User: The target is a peptidylprolyl isomerase from Xanthomonadaceae: MIGATSAAELGEGNMTPVPNKVVPLNAVAKKLVALGKQDQLDRKKAMTPGFDDRKLVEADRRRESAFLKLTSGRLLGLSDVGADAVTAQFLIIQHSQNRALQAKMAQQMQVLAEKGEFPKDDYATFIDRQRVYDGKPQLYGTQANQAFELYPIEDEAGVDARRADMNLPPIVQVRAQLQRVKKAVAAGKGLGEI

The starting binder is a nanobody: QVQLVESGGGLVQAGGSLRLSCAASGIILSDYNTGWYRQAPGKERELVAGIDGITKKLYYADSVKGRFTISRDNAKNTVYLQMNSLKPEDTAVYYCAANRPEFIPPLYWGQGTQVTVSS

Computed backbone of the complex, before any changes:
């Protein structure tokens, strides 16, 4: 479902004495992209020794607030704001400490992904994290524990069909990658050093 | 600045106990997979005990089950390893570690604390 959150909806509130905030979608897209770029810069800094992660948490909260104001709490699709802004929204939602917001956005991600308006692989990763958080088996095998082992997978025999539907490679590639990570850790290497 | 600082290592007789501490700054440990690794001379570094960053489930290597207990004090941003009934084969440098469960994020290590168990 594209465009129901479009510029037409944003423009309709401008005739009231107490104005709704109306921001054109191209301006919304630019602001979202800027937030996404800052999110990635902050994450890169957090990979180095000495970065105060509490500053990252505060920055994530500010980006969450900015996202909610810019979009009026609606996830905007590829046709509305373009790929870079969709990615920016995903990053902000994924890094949010607000679990209720994440649950609401997961529902909107699903709807948009079904229409080709949100990346299916990003949706799959997001939903698996939410399911693991809720104590449920994951659907796509995208999350691993502190020993670099996949969390339980629902109906594992069918996982590759579900992964293919989400544009994900076969699970054997994930298992091979986790084995390589285990070997690097056994050698005393950090993941950022790989 | 992210720092993981281990303490509590030392020399102890077999059958004795030690409590290791890992104080973290620059990160909030409760958001991370956290744990203790050890590396004995000539051996690979191994995960000994951990706390899952999503489920909070505890992990123990088979060699330490029933003897070691991991815990975390979120108010002090500190993770502990209580080591009881120590054996000479527990002799190693013990490292605190932390990483996030999504994407393969940076794995932070402490500098390590030596545990030596004499027979």
């Amino acid at each position: 479902m594209i465009g129901a959150t479009s510029a037409a909806e944003l423009g309709e509130g401008n005739m009231t004495p107490v104005p709704n905030k109306v921001v054109p979608l191209n301006a919304v897209a630019k602001k979202l992209v800027a937030l996404g770029k800052q999110d990635q810069l902050d994450r890169k800094k957090a990979m180095t020794p000495g970065f105060d992660d509490r500053k990252l948490v505060e920055a994530d909260r500010r980006r969450e607030s900015a996202f909610l104001k810019l979009t009026s709490g609606r996830l905007l699709g590829l046709s509305d704001v373009g790929a870079d802004a969709v990615t920016a929204q995903f990053l902000i939602i994924q890094h949010s400490q607000n679990r209720a917001l994440q649950a609401k956005m997961a529902q909107q991600m699903q709807v948009l992904a079904e229409k080709g308006e949100f990346p299916k692989d990003d949706y799959a990763t997001f939903i698996d994290r939410q399911r693991v958080y809720d104590g449920k088996p994951q659907l796509y095998g995208t999350q691993a524990n502190q020993a670099f082992e996949l969390y339980p997978i629902e109906d594992e025999a069918g996982v590759d069909a579900r992964r293919a539907d989400m544009n994900l490679p076969p699970i054997v590639q994930v298992r091979a990658q986790l084995q390589r990570v285990k070997k690097a850790v056994a050698a005393g290497k950090g993941l950022g050093e790989i | 600045q992210v720092q993981l600082v281990e303490s509590g290592g030392g020399l102890v007789q077999a059958g004795g106990s030690l409590r290791l501490s890992c104080a973290a700054s620059g990160i909030i440990l409760s958001d991370y997979n956290t744990g203790w690794y050890r590396q004995a001379p000539g051996k690979e570094r191994e995960l000994v005990a951990g706390i899952d960053g999503i489920t909070k489930k505890l992990y123990y290597a088979d060699s330490v089950k029933g003897r070691f207990t991991i815990s975390r004090d979120n108010a002090k941003n500190t993770v502990y390893l209580q080591m009881n009934s120590l054996k000479p084969e527990d002799t190693a440098v013990y490292y605190c570690a932390a990483n996030r469960p999504e994407f393969i994020p940076p794995l932070y290590w402490g500098q390590g604390t030596q545990v030596t168990v004499s027979s």

Where do they meet?

Advisor: The modelled site includes the target's loop around Gln146 and helices bearing Arg129 and Val185. Numbering is sequential along each chain, not an antibody scheme. All structures and outcomes here are inferred from structure prediction, not measured. Each mutant is built on and compared with the template, the best design so far.

User: If we put leucine in place of Ile28, do we lose affinity?

Advisor: No, we gain predicted affinity, and this becomes the template. In CDR1, isoleucine only grazes the target's Asp53, whereas leucine rests against its Ala46. Branching farther from the backbone may suit that small hydrophobic surface.

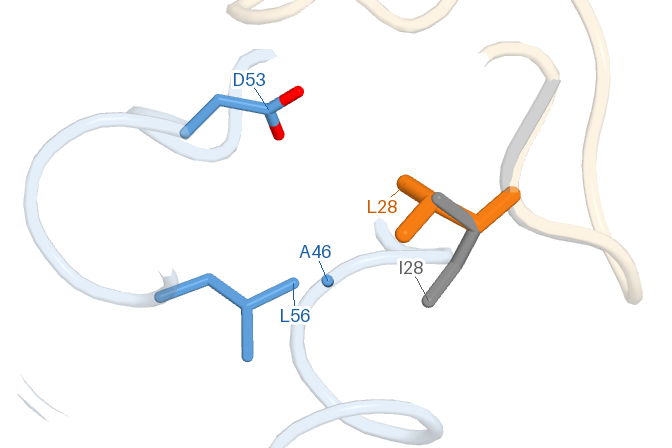
Leucine (orange) in place of Ile28 (gray), with target Ala46, Asp53 and Leu56 (blue). Each close-up shows one of several predicted models, with close polar atoms joined by dashes; the discussion ignores those that don't recur across predictions.

User: Does the mutant with glycine in place of Pro106 show enhanced affinity?

Advisor: Yes, greatly enhanced in the prediction, so it becomes the template. Neither residue at this CDR3 position keeps contact with the target, so contacts don't explain the gain. Glycine may let the loop take a shape that proline forbids.

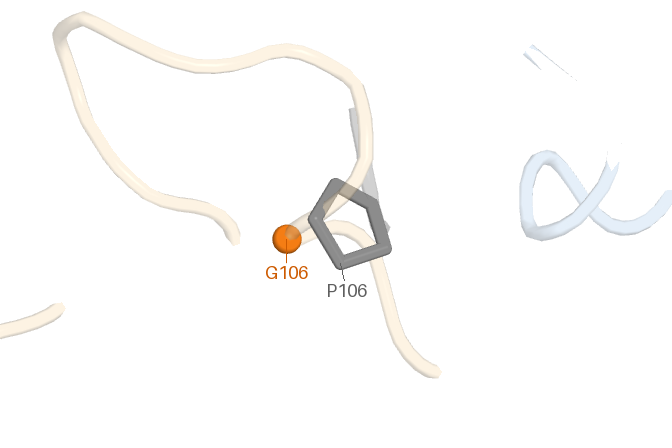
Glycine in place of Pro106, with no target residue near enough to draw.

User: Is serine in place of Asn33, with tyrosine in place of Thr55, an improvement or a regression?

Advisor: A large predicted regression. In the template, CDR1's Asn33 hydrogen-bonds to the target's Ala144 backbone and lies against Asn145 and Gln146, while CDR2's Thr55 brushes target Val132. The mutant cannot be placed reliably, and this pair alone doesn't reveal which edit is responsible.

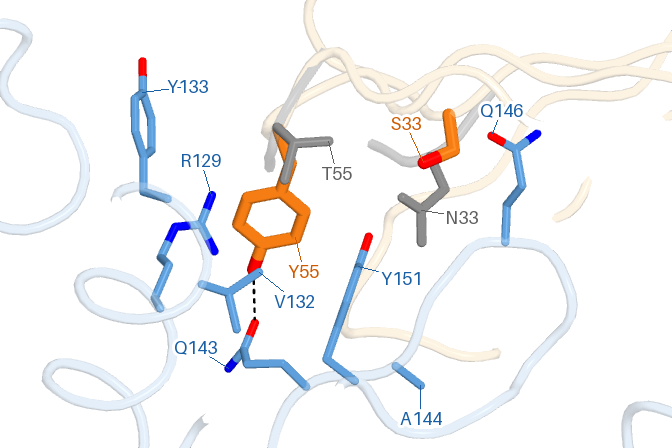
Serine in place of Asn33 and tyrosine in place of Thr55, with target Val132, Ala144 and Gln146.

User: Would serine in place of Asn33 alone strengthen the grip?

Advisor: No, it weakens the modelled grip. Serine still meets target Gln146 but loses Asn145 and the Ala144 hydrogen bond, probably because it is shorter. The drop is smaller than the pair's, suggesting that Tyr55 adds harm there.

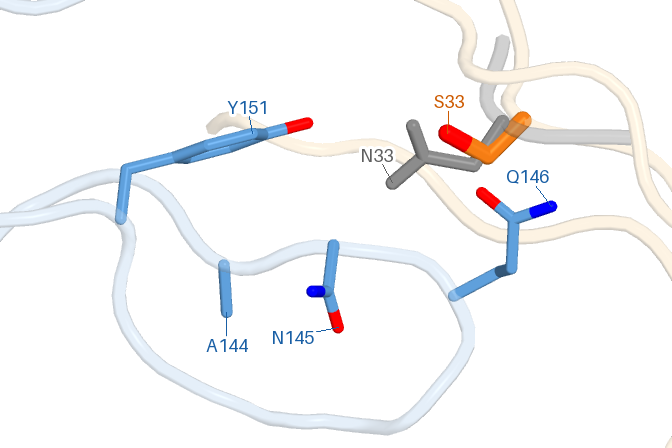
Serine in place of Asn33, with target Ala144, Asn145 and Gln146.

User: If we put tyrosine in place of Ile54, do we lose affinity?

Advisor: Yes, predicted affinity falls sharply. This CDR2 isoleucine nestles among the target's Arg129, Val132, Tyr133, Gln143 and Tyr151. Tyrosine keeps only Arg129, and its ring seems too bulky for the niche. The binder's Asn33 and Asp52 also lose their packing against target Asn145 and Tyr151, respectively.

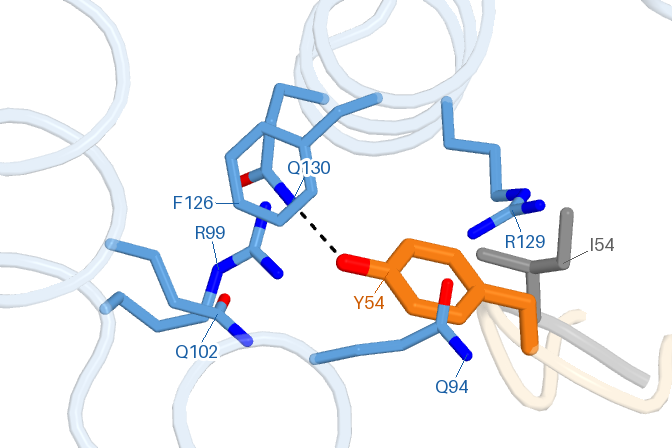
Tyrosine in place of Ile54, the old binder overlaid on the new pose, with target Phe126, Arg129 and Gln130.

User: Does tryptophan in place of Asp52, with arginine in place of Asn99, enhance affinity?

Advisor: No, computed affinity is greatly diminished. The template's Asp52, in CDR2, hydrogen-bonds to target Tyr151, and Asn99, in CDR3, leans on target Phe148. The mutant has no dependable placement. Both replacements are larger, so either could crowd the interface.

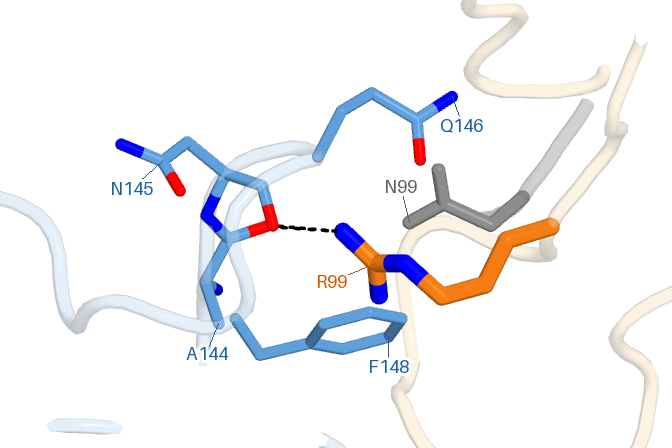
Arginine in place of Asn99, with target Asn145, Gln146 and Phe148.

User: Is isoleucine in place of Leu28, with leucine in place of Asn33, an improvement or a regression?

Advisor: A large regression in predicted binding. Leu33 still touches target Asn145 and Gln146, but its side chain cannot hydrogen-bond to Ala144. Ile28 settles against target Ala46 and Leu56, where this template's Leu28 only skims Arg43 and Leu56. CDR1 also gains polar contacts, including a salt bridge from Asp31 to target Arg43, yet CDR2 loses packing on target Gln143 and Tyr151. The losses appear to outweigh the gains, and both edits may contribute.

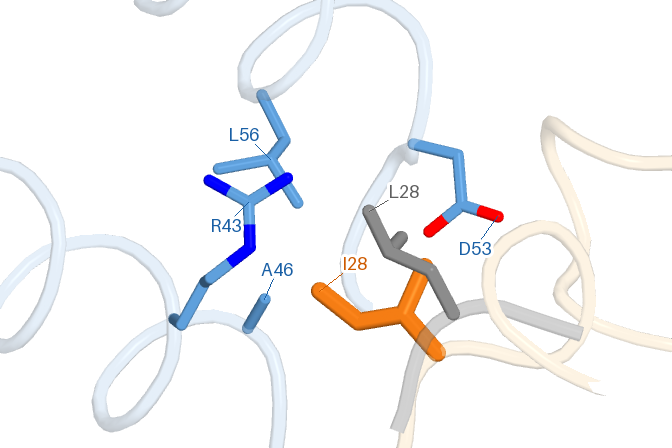
Isoleucine in place of Leu28, with target Arg43, Ala46 and Leu56.

User: Would valine in place of Pro101 strengthen the grip?

Advisor: No, the predicted grip weakens. Both residues make the same backbone hydrogen bond from CDR3 to target Ala144, so the contacts leave this unexplained. Proline's ring may help hold the backbone ready for that bond.

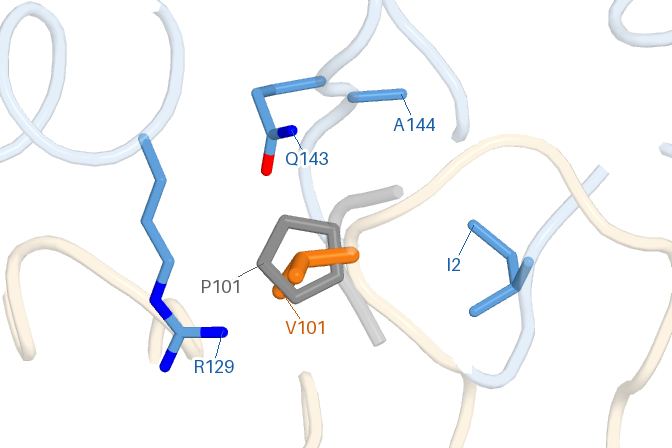
Valine in place of Pro101, with target Arg129, Gln143 and Ala144.

User: If we put tyrosine in place of Asn33, do we lose affinity?

Advisor: Yes, expected affinity falls steeply, and no trustworthy pose emerges. An aromatic ring probably cannot fit where asparagine meets the target's Ala144 backbone. Together with serine's result, this suggests that both size and hydrogen bonding matter here.

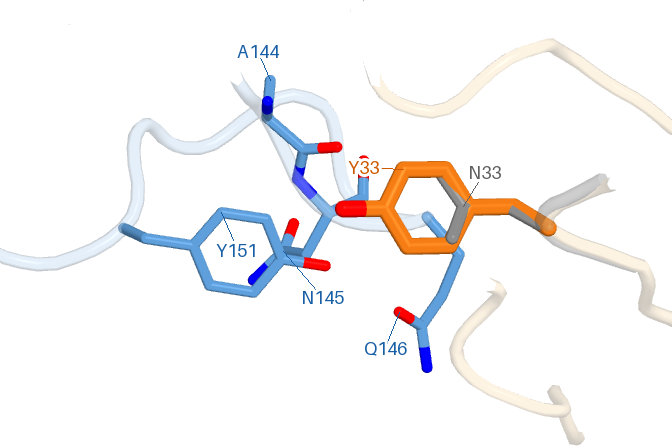
Tyrosine in place of Asn33, overlaid on the template's pose, with target Ala144, Asn145 and Gln146.

User: Does the mutant with valine in place of Ile51 show enhanced affinity?

Advisor: No, predicted affinity is comparable, and the template stays. Either residue at this CDR2 position makes only glancing contact with target Gln146, so trimming a methyl group plausibly changes little.

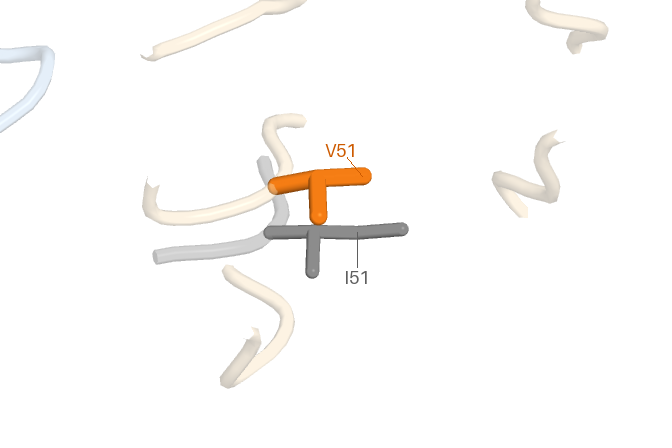
Valine in place of Ile51, with no target residue near enough to draw.

User: Is aspartate in place of Asn99 an improvement or a regression?

Advisor: A large computed regression. Both side chains lie against target Phe148, so no lost contact accounts for it. Their shapes are similar, but a negative charge may be costly to shield from water beside an aromatic ring.

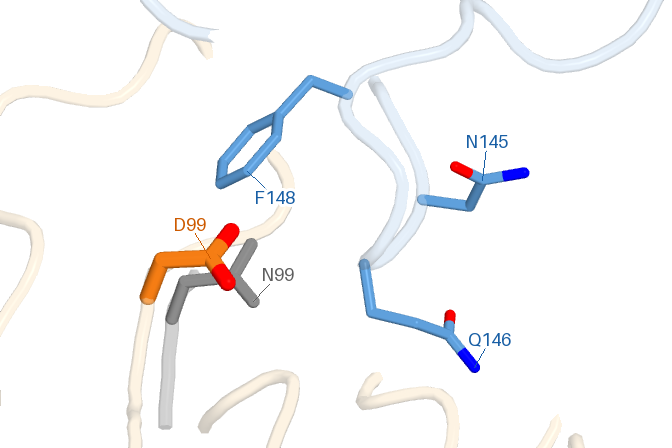
Aspartate in place of Asn99, with target Asn145, Gln146 and Phe148.

User: Would leucine in place of Ile104, with histidine in place of Leu107, strengthen the grip?

Advisor: No, modelled binding stays roughly where it was, and the template is unchanged. In CDR3, Ile104 sits against target Val181 and Ile194, while Leu104 merely grazes Val181. His107 keeps Leu107's contact with target Leu191 but loses Phe148. These hydrophobic contacts seem to tolerate some thinning.

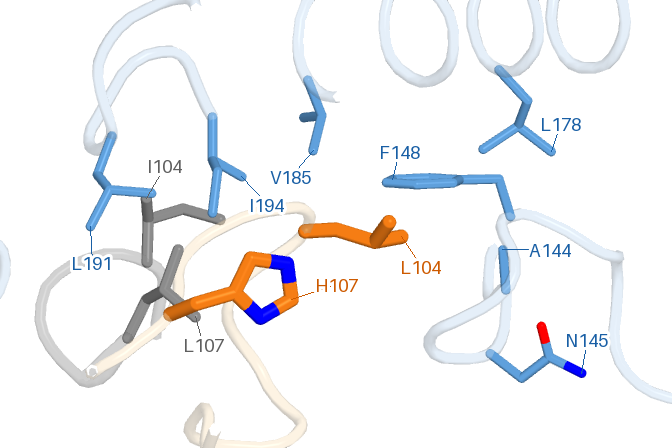
Leucine in place of Ile104 and histidine in place of Leu107, with target Phe148, Leu191 and Ile194.

User: If we put leucine in place of Glu102, do we lose affinity?

Advisor: Yes, predicted affinity falls. This CDR3 glutamate forms a salt bridge with target Arg129 and touches Thr125 and Gln143. Leucine retains only Thr125, and a nonpolar side chain probably suits these polar surroundings poorly.

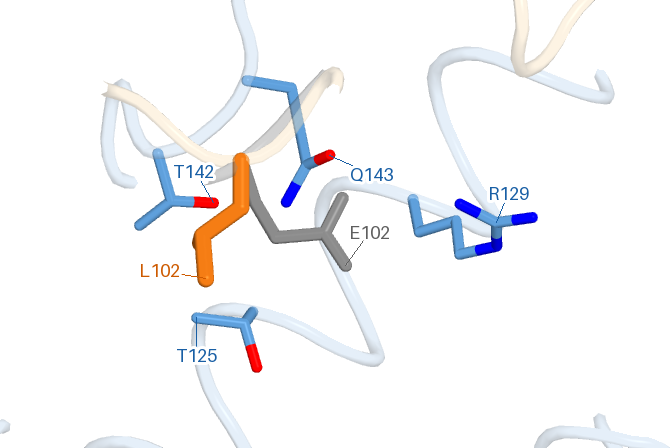
Leucine in place of Glu102, with target Thr125, Arg129 and Gln143.

User: Does aspartate in place of Glu102, with asparagine in place of Phe103, enhance affinity?

Advisor: Yes, predicted affinity is enhanced, and this becomes the template. Asp102 gives up the salt bridge to target Arg129 and only brushes Thr142 and Gln143. But where Phe103 has no lasting contact, Asn103 forms a backbone-to-backbone hydrogen bond with target Thr142 and tucks against Val174 and Leu178. The salt bridge thus appears dispensable in this setting, though neither edit can be credited alone.

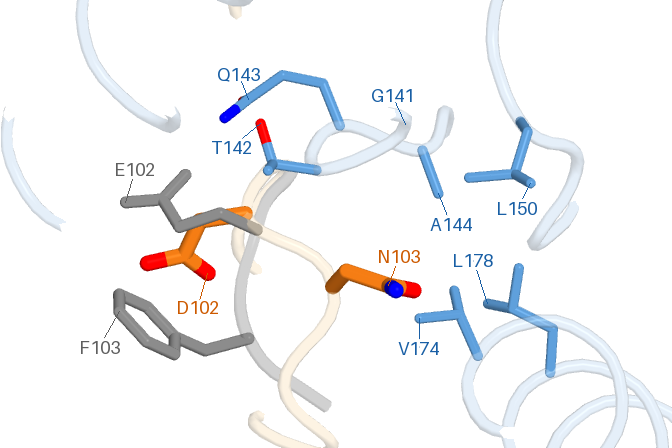
Aspartate in place of Glu102 and asparagine in place of Phe103, with target Thr142, Gln143, Val174 and Leu178.

User: Is tyrosine in place of both Ile27 and Asn103 an improvement or a regression?

Advisor: A large predicted regression. Neither tyrosine holds a contact, so CDR1 loses Ile27's light touch on target Met47, and CDR3 loses Asn103's hold on target Thr142, Val174 and Leu178. The binder's Leu28 also leaves target Ala46 and Met47, and its Leu107 leaves Leu191. Phe103 likewise lacks contacts, hinting that rings fit poorly there, but the edits are not separated.

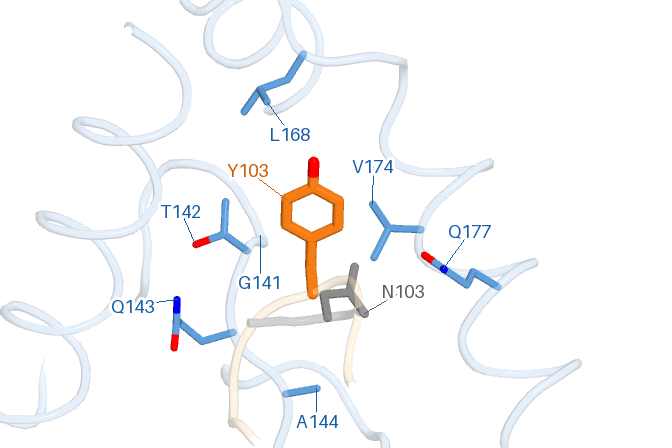
Tyrosine in place of Asn103, with target Thr142, Gln143 and Val174.

User: Which design comes out best overall?

Advisor: The one carrying Leu28, Asp102, Asn103 and Gly106: QVQLVESGGGLVQAGGSLRLSCAASGILLSDYNTGWYRQAPGKERELVAGIDGITKKLYYADSVKGRFTISRDNAKNTVYLQMNSLKPEDTAVYYCAANRPDNIPGLYWGQGTQVTVSS

Its predicted binding is far better than the starting design's, with moderate confidence in the modelled interface.

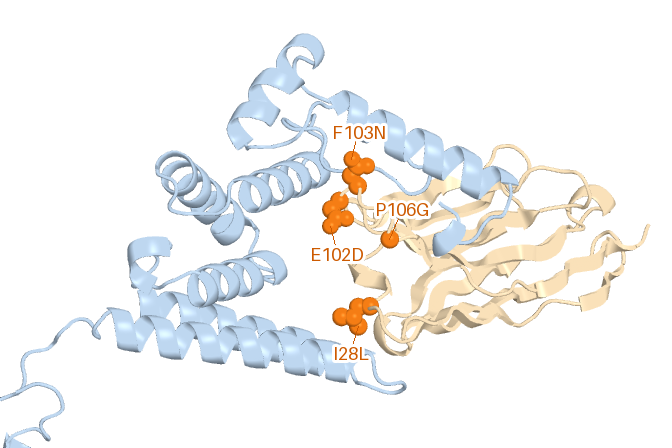
The final complex, with the target pale blue, the binder pale orange and the changed side chains as orange spheres.

User: What does this target want from a binder?

Advisor: The predictions favor hydrogen bonds to the backbone of the target's loop: to Ala144 from the binder's Asn33 and Pro101, and to Thr142 from Asn103, introduced alongside Asp102. They also favor aliphatic Ile54 in the niche by target Tyr133, neutral Asn99 against target Phe148, leucine at 28 and flexible glycine at 106. Asp52 adds a hydrogen bond to target Tyr151, while framework Tyr37, Arg45 and Trp109 engage the target around Val185 and Ala186.

Binder positions 51, 104 and 107 tolerate the edits tried. The predictions disfavor replacing Asn33 or Pro101, a bulky ring at 54, negative charge at 99 and leucine at 102. Aromatics at 27, 52, 55 and 103 also look risky, though that evidence comes only from paired edits.